The surface this binder covered is a short loop and the helices on either side of it, with a second stretch of helix and loop alongside. It offers positive charges, exposed backbone and a hydrophobic patch around a tyrosine. It belongs to human Death domain-associated protein 6, and the binder was an antibody Fv.

The target sequence: GPLGSGKKCYKLENEKLFEEFLELCKMQTADHPEVVPFLYNRQQRAHSLFLASAEFCNILSRVLSRARSRPAKLYVYINELCTVLKAHSAKKKLN

The starting design: VH: QVQLQESGPGLVKPSETLSLTCTVSGGSINNGNVYWTWIRQSPGKGLEWIGHIIYSIGTSYNPSLKSRLTISIDTSKTQFSLKLSSVTAADTAIYYCVRDDLQLDTAIWGQGTMVTVSS VL: DIQMTQSPSSLSASVGDRVTITCQASQDIKKDLNWYQQKPGKAPKLLIYDATSLATGVPSRFSGSGSGTDFTFTISSLQPEDIATYFCQHLDTNGSAFGGGTKVEIK

The predicted pose of the binder on its target:
């Protein structure tokens, strides 16, 4: 189709995938309640263009699929996601 | 290559605190993808997970031991430790420290140290 | 908490035999299951991780299968050096549990 008419918007899909990942974290890191707020804060600081991108969609899909099939590795995937979000930060660092 | 070595007294009196240290050599201890783990083994209970600590995240403890148990990391000495208070004969076991690396899919065990609780 | 039920508690087989050991988890643990070998006087050695993946340096006669609640460990052709006790282990962010072990002996 014309430019833009067949292009899928990933913003809402990525928001859904990220919330699914947060819910998994909530269930699997109950002893560490700071994990979910930490991840949310990292997502809030990232560039909106990246958060709406196909690249982020692919990363979220892969991380979520792996976390569902191998929950024991959840912190590995949390650390991977944090690294990616930090690399696309839109805001200066806060303490 | 990473090596783990348990150290501590082999004999502990009932009601006292069992204190063990695991010295990590050939690698760092500040890895968020590693579970630094204590496991014990006895003839009556087999292998029993005691607890683990993940650098900068925190600890998880076996519920049956939690009220008597502390696990901690000392990054300056590249060590992690176990303290189990109010011990009884039921705590007699071989104690292992373990590096469970969930990123590399490896498990490195110390050679184990026998701890006997006796008067 | 998750409990691991391992069977049999012991078995005896001939060199060259196929050996099968099972573990059942009390709830769905996906593929978060390891298999260990322990020889007398030694620490356990990881053989299989993530239910099916062979650890580095482990002979290919060892294998694992399953997901969810039912898991199987297989030695395709038992060798004399495989005399040991074998354990399954579930490990996740909140803790770990071991099966009761299976002592494997040669007839």
């Amino acid at each position: 189709g014309p430019l833009g008419s067949g292009k899928k918007c990933y913003k809402l899909e990525n928001e859904k995938l990220f919330e699914e990942f947060l819910e998994l974290c909530k269930m699997q890191t109950a002893d560490h309640p700071e994990v979910v707020p930490f991840l949310y804060n990292r997502q809030q600081r990232a560039h909106s263009l990246f958060l709406a991108s196909a690249e982020f969609c692919n990363i979220l899909s892969r991380v979520l699929s792996r976390a569902r099939s191998r929950p024991a590795k959840l912190y590995v995937y949390i650390n991977e996601l944090c690294t990616v979000l930090k690399a696309h930060s839109a805001k200066k660092k806060l303490n | 290559q990473v090596q783990l070595q348990e150290s501590g007294p082999g004999l502990v009196k009932p009601s006292e605190t069992l204190s063990l240290t695991c010295t990590v050599s050939g690698g760092s201890i500040n890895n968020g993808n590693v579970y630094w783990t204590w496991i014990r083994q006895s003839p009556g209970k087999g292998l029993e997970w005691i607890g683990h600590i993940i650098y900068s995240i925190g600890t998880s403890y076996n519920p049956s031991l939690k009220s008597r148990l502390t696990i901690s990391i000392d990054t300056s000495k590249t060590q992690f430790s176990l303290k189990l208070s109010s011990v009884t004969a039921a705590d007699t076991a071989i104690y292992y420290c373990v590096r469970d690396d969930l990123q590399l899919d490896t498990a490195i065990w110390g050679q184990g140290t026998m701890v006997t609780v006796s008067s | 908490d998750i409990q691991m039920t391992q069977s049999p508690s012991s078995l005896s087989a001939s060199v060259g035999d196929r050996v099968t050991i099972t573990c059942q988890a009390s709830q769905d643990i996906k593929k978060d299951l390891n298999w260990y070998q322990q020889k007398p006087g030694k620490a356990p050695k990881l053989l299989i991780y993530d239910a099916t993946s062979l650890a580095t340096g482990v002979p290919s006669r060892f294998s694992g299968s399953g997901s969810g609640t039912d898991f199987t460990f297989t030695i395709s052709s038992l060798q004399p050096e495989d005399i040991a006790t074998y354990f399954c282990q579930h490990l996740d962010t909140n803790g770990s549990a071991f099966g009761g072990g299976t002592k494997v002996e040669i007839k």

Every structure and outcome here was predicted by computer, and none was measured in an assay. Binder residues carry a VH or VL label, while unlabelled residues are the target's. Numbering runs sequentially along each chain and follows no antibody scheme.

The first variant combined VH Tyr35→Ile with VL Thr93→Tyr. Both original residues rested against Tyr75, with the tyrosine hydrogen bonding to the backbone of Ala72 and the threonine to that of Gln28. The variant was predicted to bind far more weakly than the starting design, which remained the working design. No reliable bound arrangement emerged, so contacts could not explain the loss.

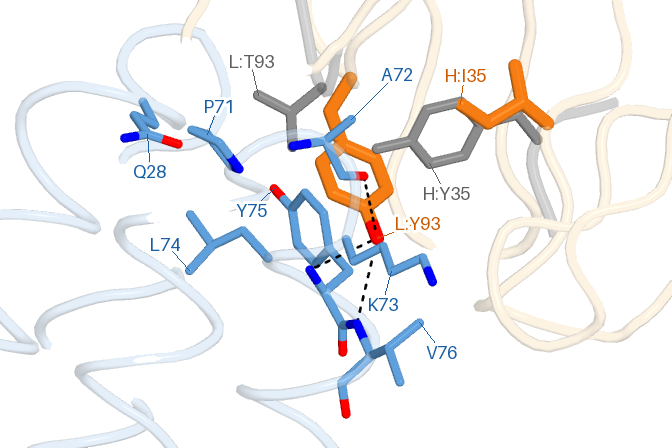
VH Tyr35→Ile and VL Thr93→Tyr, with old side chains in gray, new ones in orange, and target residues including Gln28, Ala72 and Tyr75 in blue. Dashes in these pictures mark polar contacts in a single prediction; only those that persist from model to model count as bonds in the text.

VL Asp92→Gly removed a CDR-L3 side chain that lay against Ala72. The swap was predicted to benefit binding and entered the working design. Glycine only grazed Ala72, but VL Thr93 now settled against it, while VH Leu102 lost its packing with Lys73. Shedding a charge beside a nonpolar residue, or freeing the loop to adjust, may have helped.

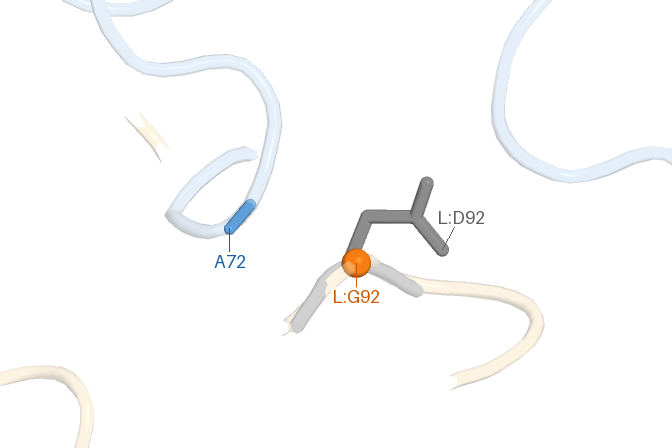
VL Asp92→Gly beside Ala72.

Next door, VL Thr93→Ser took a methyl group from a residue that touched Ala72 and Tyr75 and hydrogen bonded to the Gln28 backbone. This pushed predicted binding downward, and the swap was dropped. Serine kept only the Tyr75 contact, suggesting that threonine's branch both filled space and held its hydroxyl in position.

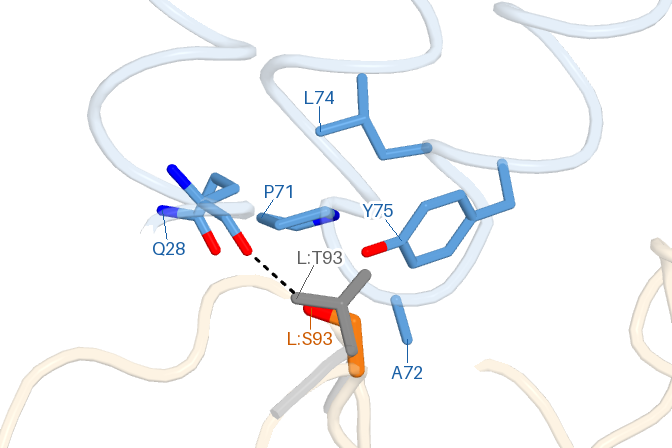
VL Thr93→Ser with Gln28, Ala72, Leu74 and Tyr75.

VH Tyr35→Phe and VL Thr93→Ile came together, altering the residues that bonded to the backbones of Ala72 and Gln28, respectively, and flanked Tyr75. With both applied, modelled binding was enhanced, and the pair joined the working design. Both hydrogen bonds vanished, as did one from the VH Gly32 backbone to Asn79. Phenylalanine merely brushed Ala72, but isoleucine nestled against Ala72, Leu74 and Tyr75. Broader hydrophobic contact plausibly outweighed the lost bonds, though neither swap was tested alone.

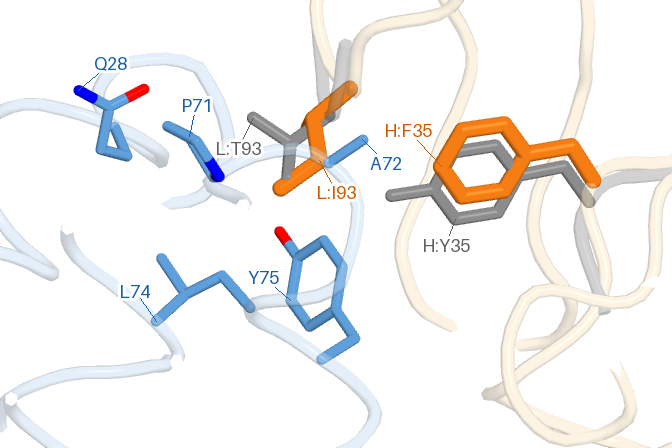
VH Tyr35→Phe and VL Thr93→Ile near Gln28, Ala72, Leu74 and Tyr75.

The next variant paired VH Ser56→Tyr, at a position with no lasting target contact, with VL Gly92→Trp, where glycine skimmed Ala72. In the prediction this seemed to hurt badly, and neither was kept. The rings gained no contacts, and VH Leu102 came away from Ala72. Their bulk may have disturbed the loops while burying nothing useful.

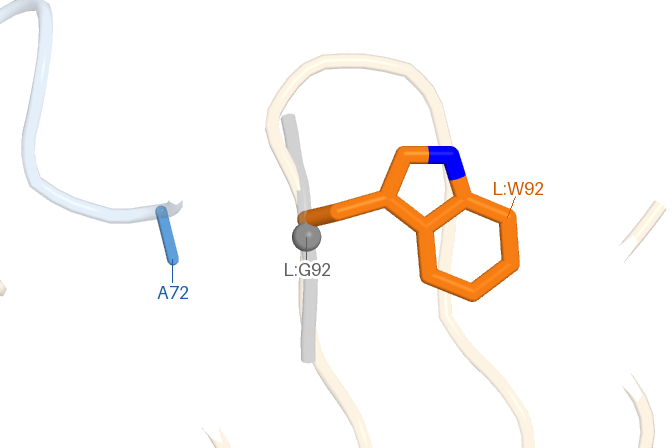
VL Gly92→Trp beside Ala72.

VL Asp32→Leu was tried with VL Ile93→Met. The aspartate had lain along Arg70, Pro71 and Ala72 and bonded to the Ala72 backbone, while the isoleucine covered Ala72, Leu74 and Tyr75. This variant was computed to be a far weaker binder than the working design and was discarded. It could not be placed on the target with confidence. Leucine cannot make aspartate's hydrogen bond, which is one possible cause, but the more flexible methionine could also have contributed.

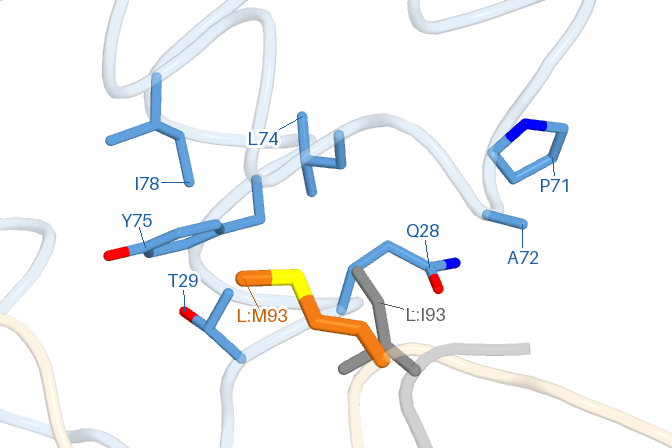
VL Ile93→Met among target residues including Ala72, Leu74 and Tyr75.

VH Gly32→Gln added a side chain in CDR-H1, where glycine made only glancing contact with Tyr75 and Asn79. The variant was expected to bind on par with the working design, which stayed as it was. Glutamine touched the same two residues just as lightly, apparently finding nothing to grip.

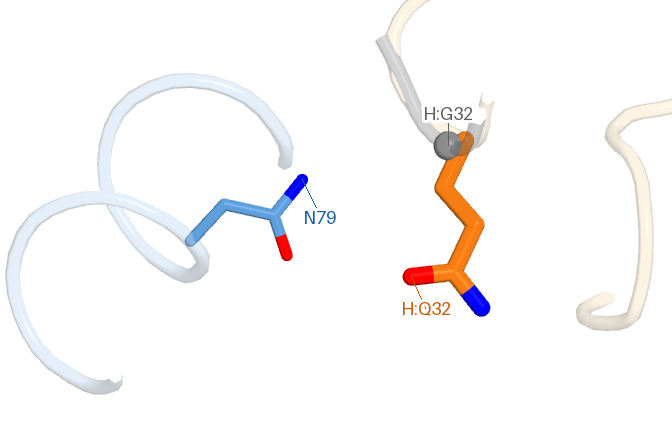
VH Gly32→Gln near Asn79.

In CDR-L1, VL Lys30→Gly accompanied VL Lys31→Leu. The first lysine had leaned on Ser69 and Pro71. The second shared a backbone-to-backbone hydrogen bond with Ser69 and sat against the like-charged Arg70. The pair was predicted to be detrimental and was left out. Leucine kept both contacts without the repulsion, but glycine retained only a faint touch on Ser69, and VL Asp50 stopped packing against Arg70. The lost packing probably cost more than the charge relief returned.

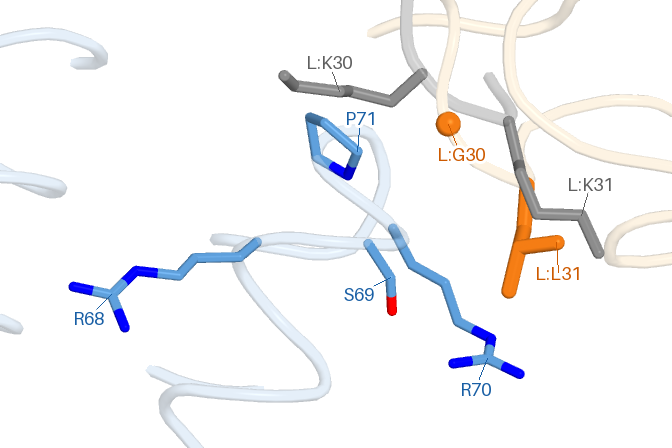
VL Lys30→Gly and VL Lys31→Leu with Arg68, Ser69, Arg70 and Pro71.

VH Gly32→Glu put an acid in place of the glycine that skirted Tyr75 and Asn79. Basically, this moved predicted binding nowhere, and glycine stayed. Glutamate's contacts were equally slight, and its charge found no partner on the target.

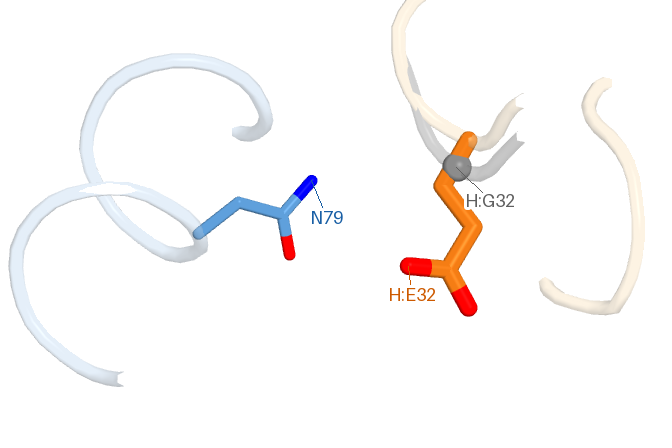
VH Gly32→Glu near Asn79.

VH Asn33→Leu was combined with VH Leu102→Glu. The asparagine had touched Val76 and hydrogen bonded to Asn79, and the CDR-H3 leucine by now lay against both Ala72 and Lys73. With these swaps, computed binding was sharply reduced, so both were dropped. The new leucine met Tyr75 and Val76 but lacked the Asn79 bond. Glutamate traded packing for a salt bridge and a backbone hydrogen bond to Lys73, and VH Gln103 lost contact with Val76. The new ion pair apparently could not repay those losses.

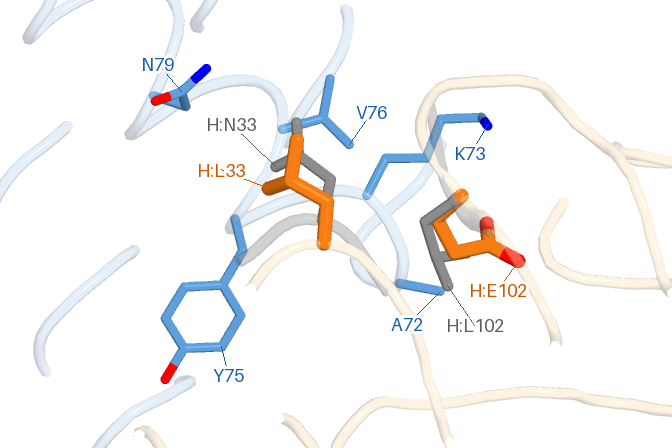
VH Asn33→Leu and VH Leu102→Glu with Ala72, Lys73, Tyr75, Val76 and Asn79.

Then came VH Gly58→Arg and VH Asp105→Trp, replacing a glycine that just reached His32 and an aspartate that formed a salt bridge with Lys73. The change seemed to hurt modelled binding and was not retained. Arginine paired with Asp31 and bonded to the Gln28 backbone, while tryptophan lay against Lys73 without balancing its charge. VH Ile54 also slipped off Tyr75, and VL Ile93 off Leu74. Any of these losses could have outweighed arginine's gains.

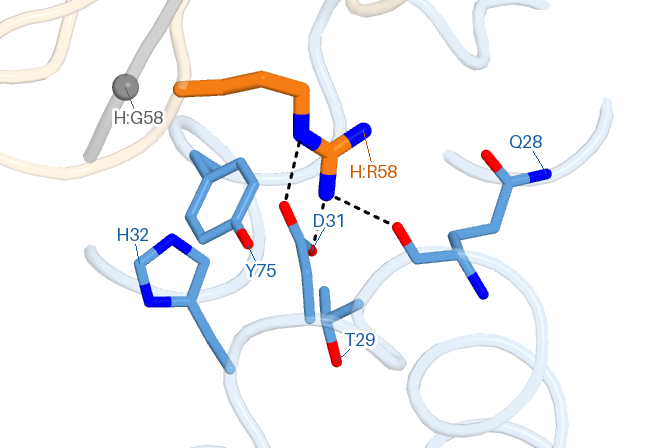
VH Gly58→Arg near Gln28, Asp31 and His32, with the old binder laid onto the new pose.

In CDR-H2, VH Ile57→Ala went with VH Thr59→Tyr. The isoleucine had contacted His32 and Tyr75 and made a backbone hydrogen bond to His32, which the threonine only brushed. This variant was essentially no different in predicted binding, and the working design stood. Alanine kept just Tyr75, tyrosine grazed Asp31 and His32, and VH Leu102 gained a backbone hydrogen bond to Lys73. Gains and losses may have cancelled.

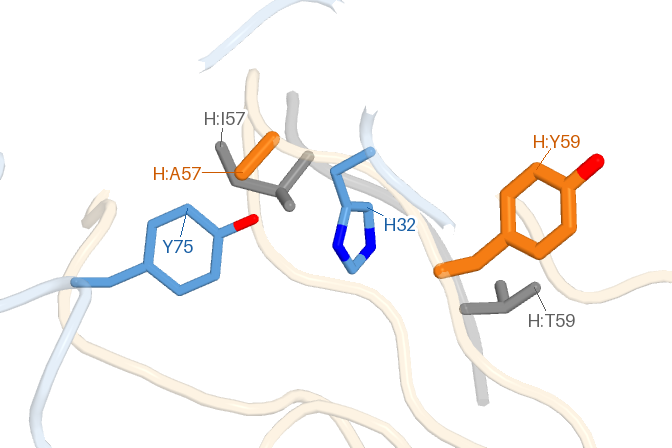
VH Ile57→Ala and VH Thr59→Tyr with His32 and Tyr75.

VH Asp105→Phe, made alone, replaced the CDR-H3 salt-bridge partner of Lys73. The variant was expected to show weaker binding than the working design, and aspartate stayed. The ring rested on Lys73, and VH Leu102 lost its hold on Ala72. Together with the tryptophan variant, this suggested that the lysine was better met by an opposite charge than by an aromatic surface.

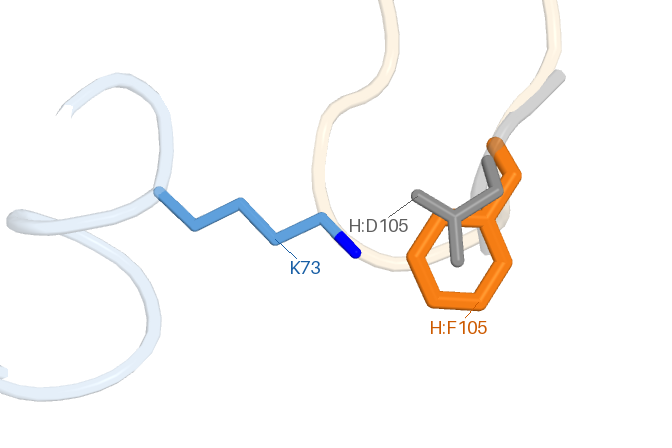
VH Asp105→Phe beside Lys73.

VH Gly32→Ala added a methyl group to the glycine on the fringe of Tyr75 and Asn79. The swap was predicted to be neutral and was not adopted. Alanine lightly touched Tyr75 alone. Packing of VH Ile54 on Tyr75 and VL Ile93 on Leu74 disappeared, so those two contacts seemed to tolerate some loosening.

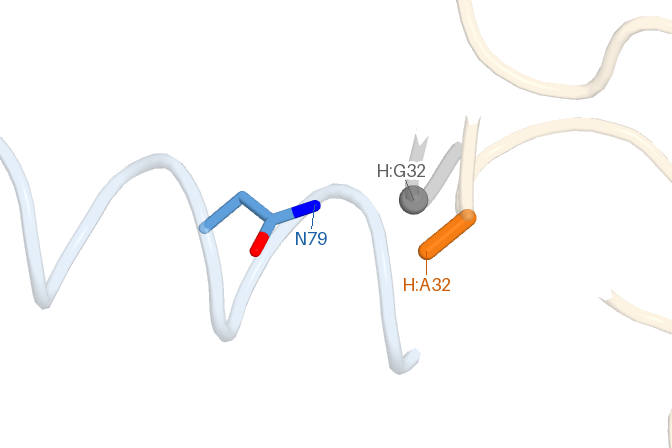
VH Gly32→Ala near Asn79.

VH Gly32→Gln returned alongside VH Ser60→Asn. The glycine had scarcely reached Tyr75 and Asn79, and the serine had no consistent target contact. Together they pushed predicted binding upward and became part of the working design. Glutamine remained peripheral, but asparagine hydrogen bonded to His32, and VH Leu102 gained a backbone bond to Lys73. Since the glutamine alone had been neutral, the likely source was asparagine, whose amide reaches farther than serine's hydroxyl.

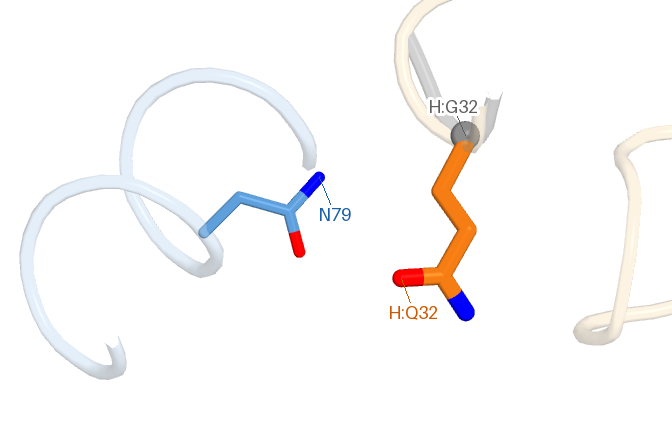
VH Gly32→Gln shown with Asn79.

VH Ile57→Ser and VL Ile93→Leu changed two residues that touched Tyr75. The first also met Val35 and His32, with a backbone bond to the latter, and the second met Ala72 and Leu74. With both applied, modelled binding was reduced, and the isoleucines stayed. Serine kept the backbone bond but packed only against Tyr75, while leucine exchanged Ala72 for Gln28. The bonds from VH Asn60 to His32 and VH Leu102 to Lys73 also went, hinting that side-chain shape here supported neighboring contacts.

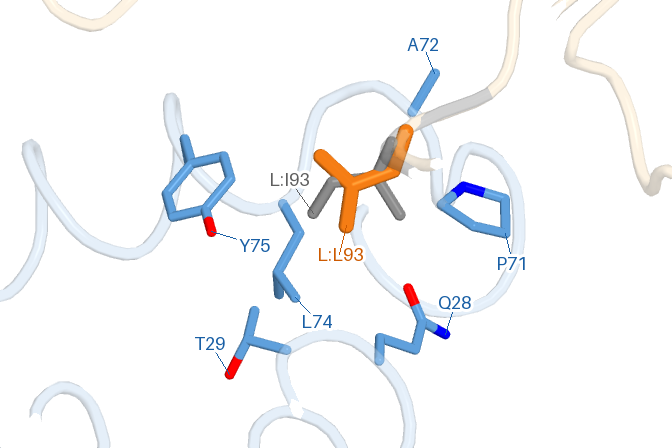
VL Ile93→Leu with Gln28, Ala72, Leu74 and Tyr75.

VL Ile29→Val, at a position without stable target contact, was paired with VL Lys31→Leu, where lysine bonded to Ser69 through its backbone and lay against Arg70. The variant was computed to bind about as well as the working design and was not taken up. Leucine again preserved both contacts. That pointed to VL Lys30→Gly as the likelier cause of the earlier CDR-L1 loss.

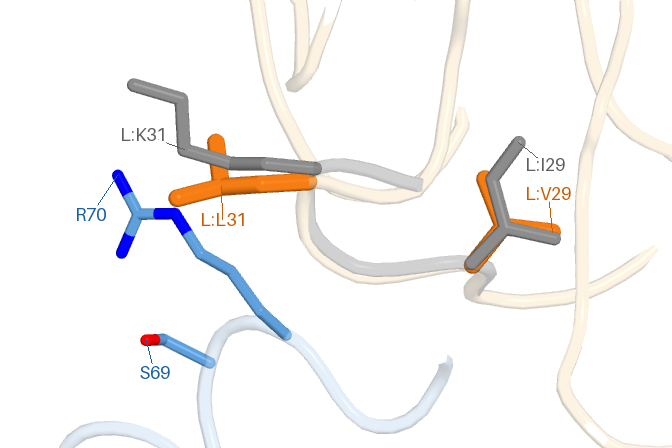
VL Ile29→Val and VL Lys31→Leu near Ser69 and Arg70.

VL Leu91→Gln put a polar side chain where leucine had only brushed Ala72. Binding was predicted to stay level with the working design, so leucine remained. Glutamine was just as marginal a contact, which may explain the indifference, although VH Phe35 did gain packing against Tyr75.

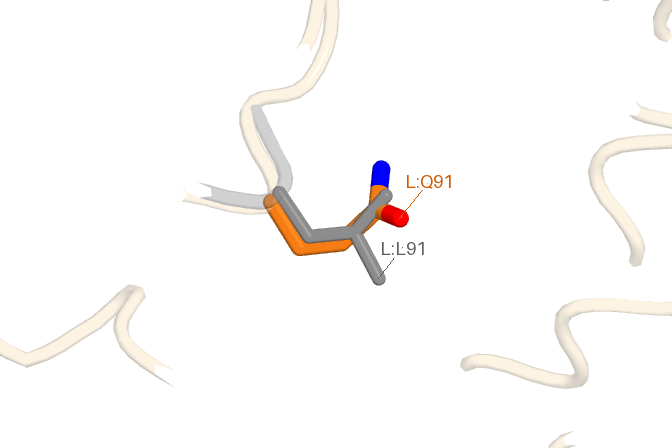
VL Leu91→Gln, with no target residue close enough to be drawn.

The best design overall carried VH Gly32→Gln, VH Tyr35→Phe, VH Ser60→Asn, VL Asp92→Gly and VL Thr93→Ile. It was predicted to bind far better than the start, with a confidently modelled interface.

Its sequence: VH: QVQLQESGPGLVKPSETLSLTCTVSGGSINNQNVFWTWIRQSPGKGLEWIGHIIYSIGTNYNPSLKSRLTISIDTSKTQFSLKLSSVTAADTAIYYCVRDDLQLDTAIWGQGTMVTVSS VL: DIQMTQSPSSLSASVGDRVTITCQASQDIKKDLNWYQQKPGKAPKLLIYDATSLATGVPSRFSGSGSGTDFTFTISSLQPEDIATYFCQHLGINGSAFGGGTKVEIK

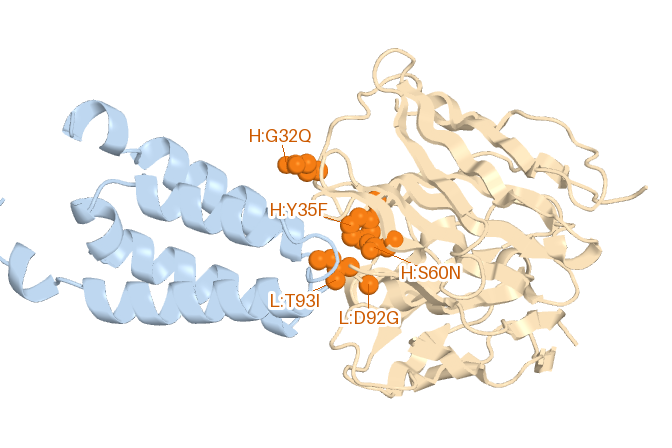
The whole final complex, with the target in pale blue, the binder in pale orange and side chains that differ from the start as orange spheres.

For this target, the predictions favored a closely fitted hydrophobic center. Isoleucine at VL 93, introduced with phenylalanine at VH 35, covered Ala72, Leu74 and Tyr75, supported by VH Ile54, VH Ile57 and VH Leu102. Glycine was the best residue tried at VL 92. Around that center they favored polar partners: aspartates at VH 105 and VL 50 for Lys73 (the latter, never varied, also paired with Arg70), aspartate at VL 32 for the Ala72 backbone, and asparagines at VH 33 and VH 60 for Asn79 and His32. VL 30 appeared to need a side chain that could reach Ser69 and Pro71, whereas VH 32, VL 29, VL 31 and VL 91 tolerated the swaps tried.

The predictions argued most directly against shrinking VL 93 to serine or trading the VH 105 acid for an aromatic ring. With less certainty, because the swaps came in pairs, they also disfavored bulky rings at VH 56 and VL 92, leucine in place of the hydrogen-bonding residues at VL 32 and VH 33, and an acid at VH 102.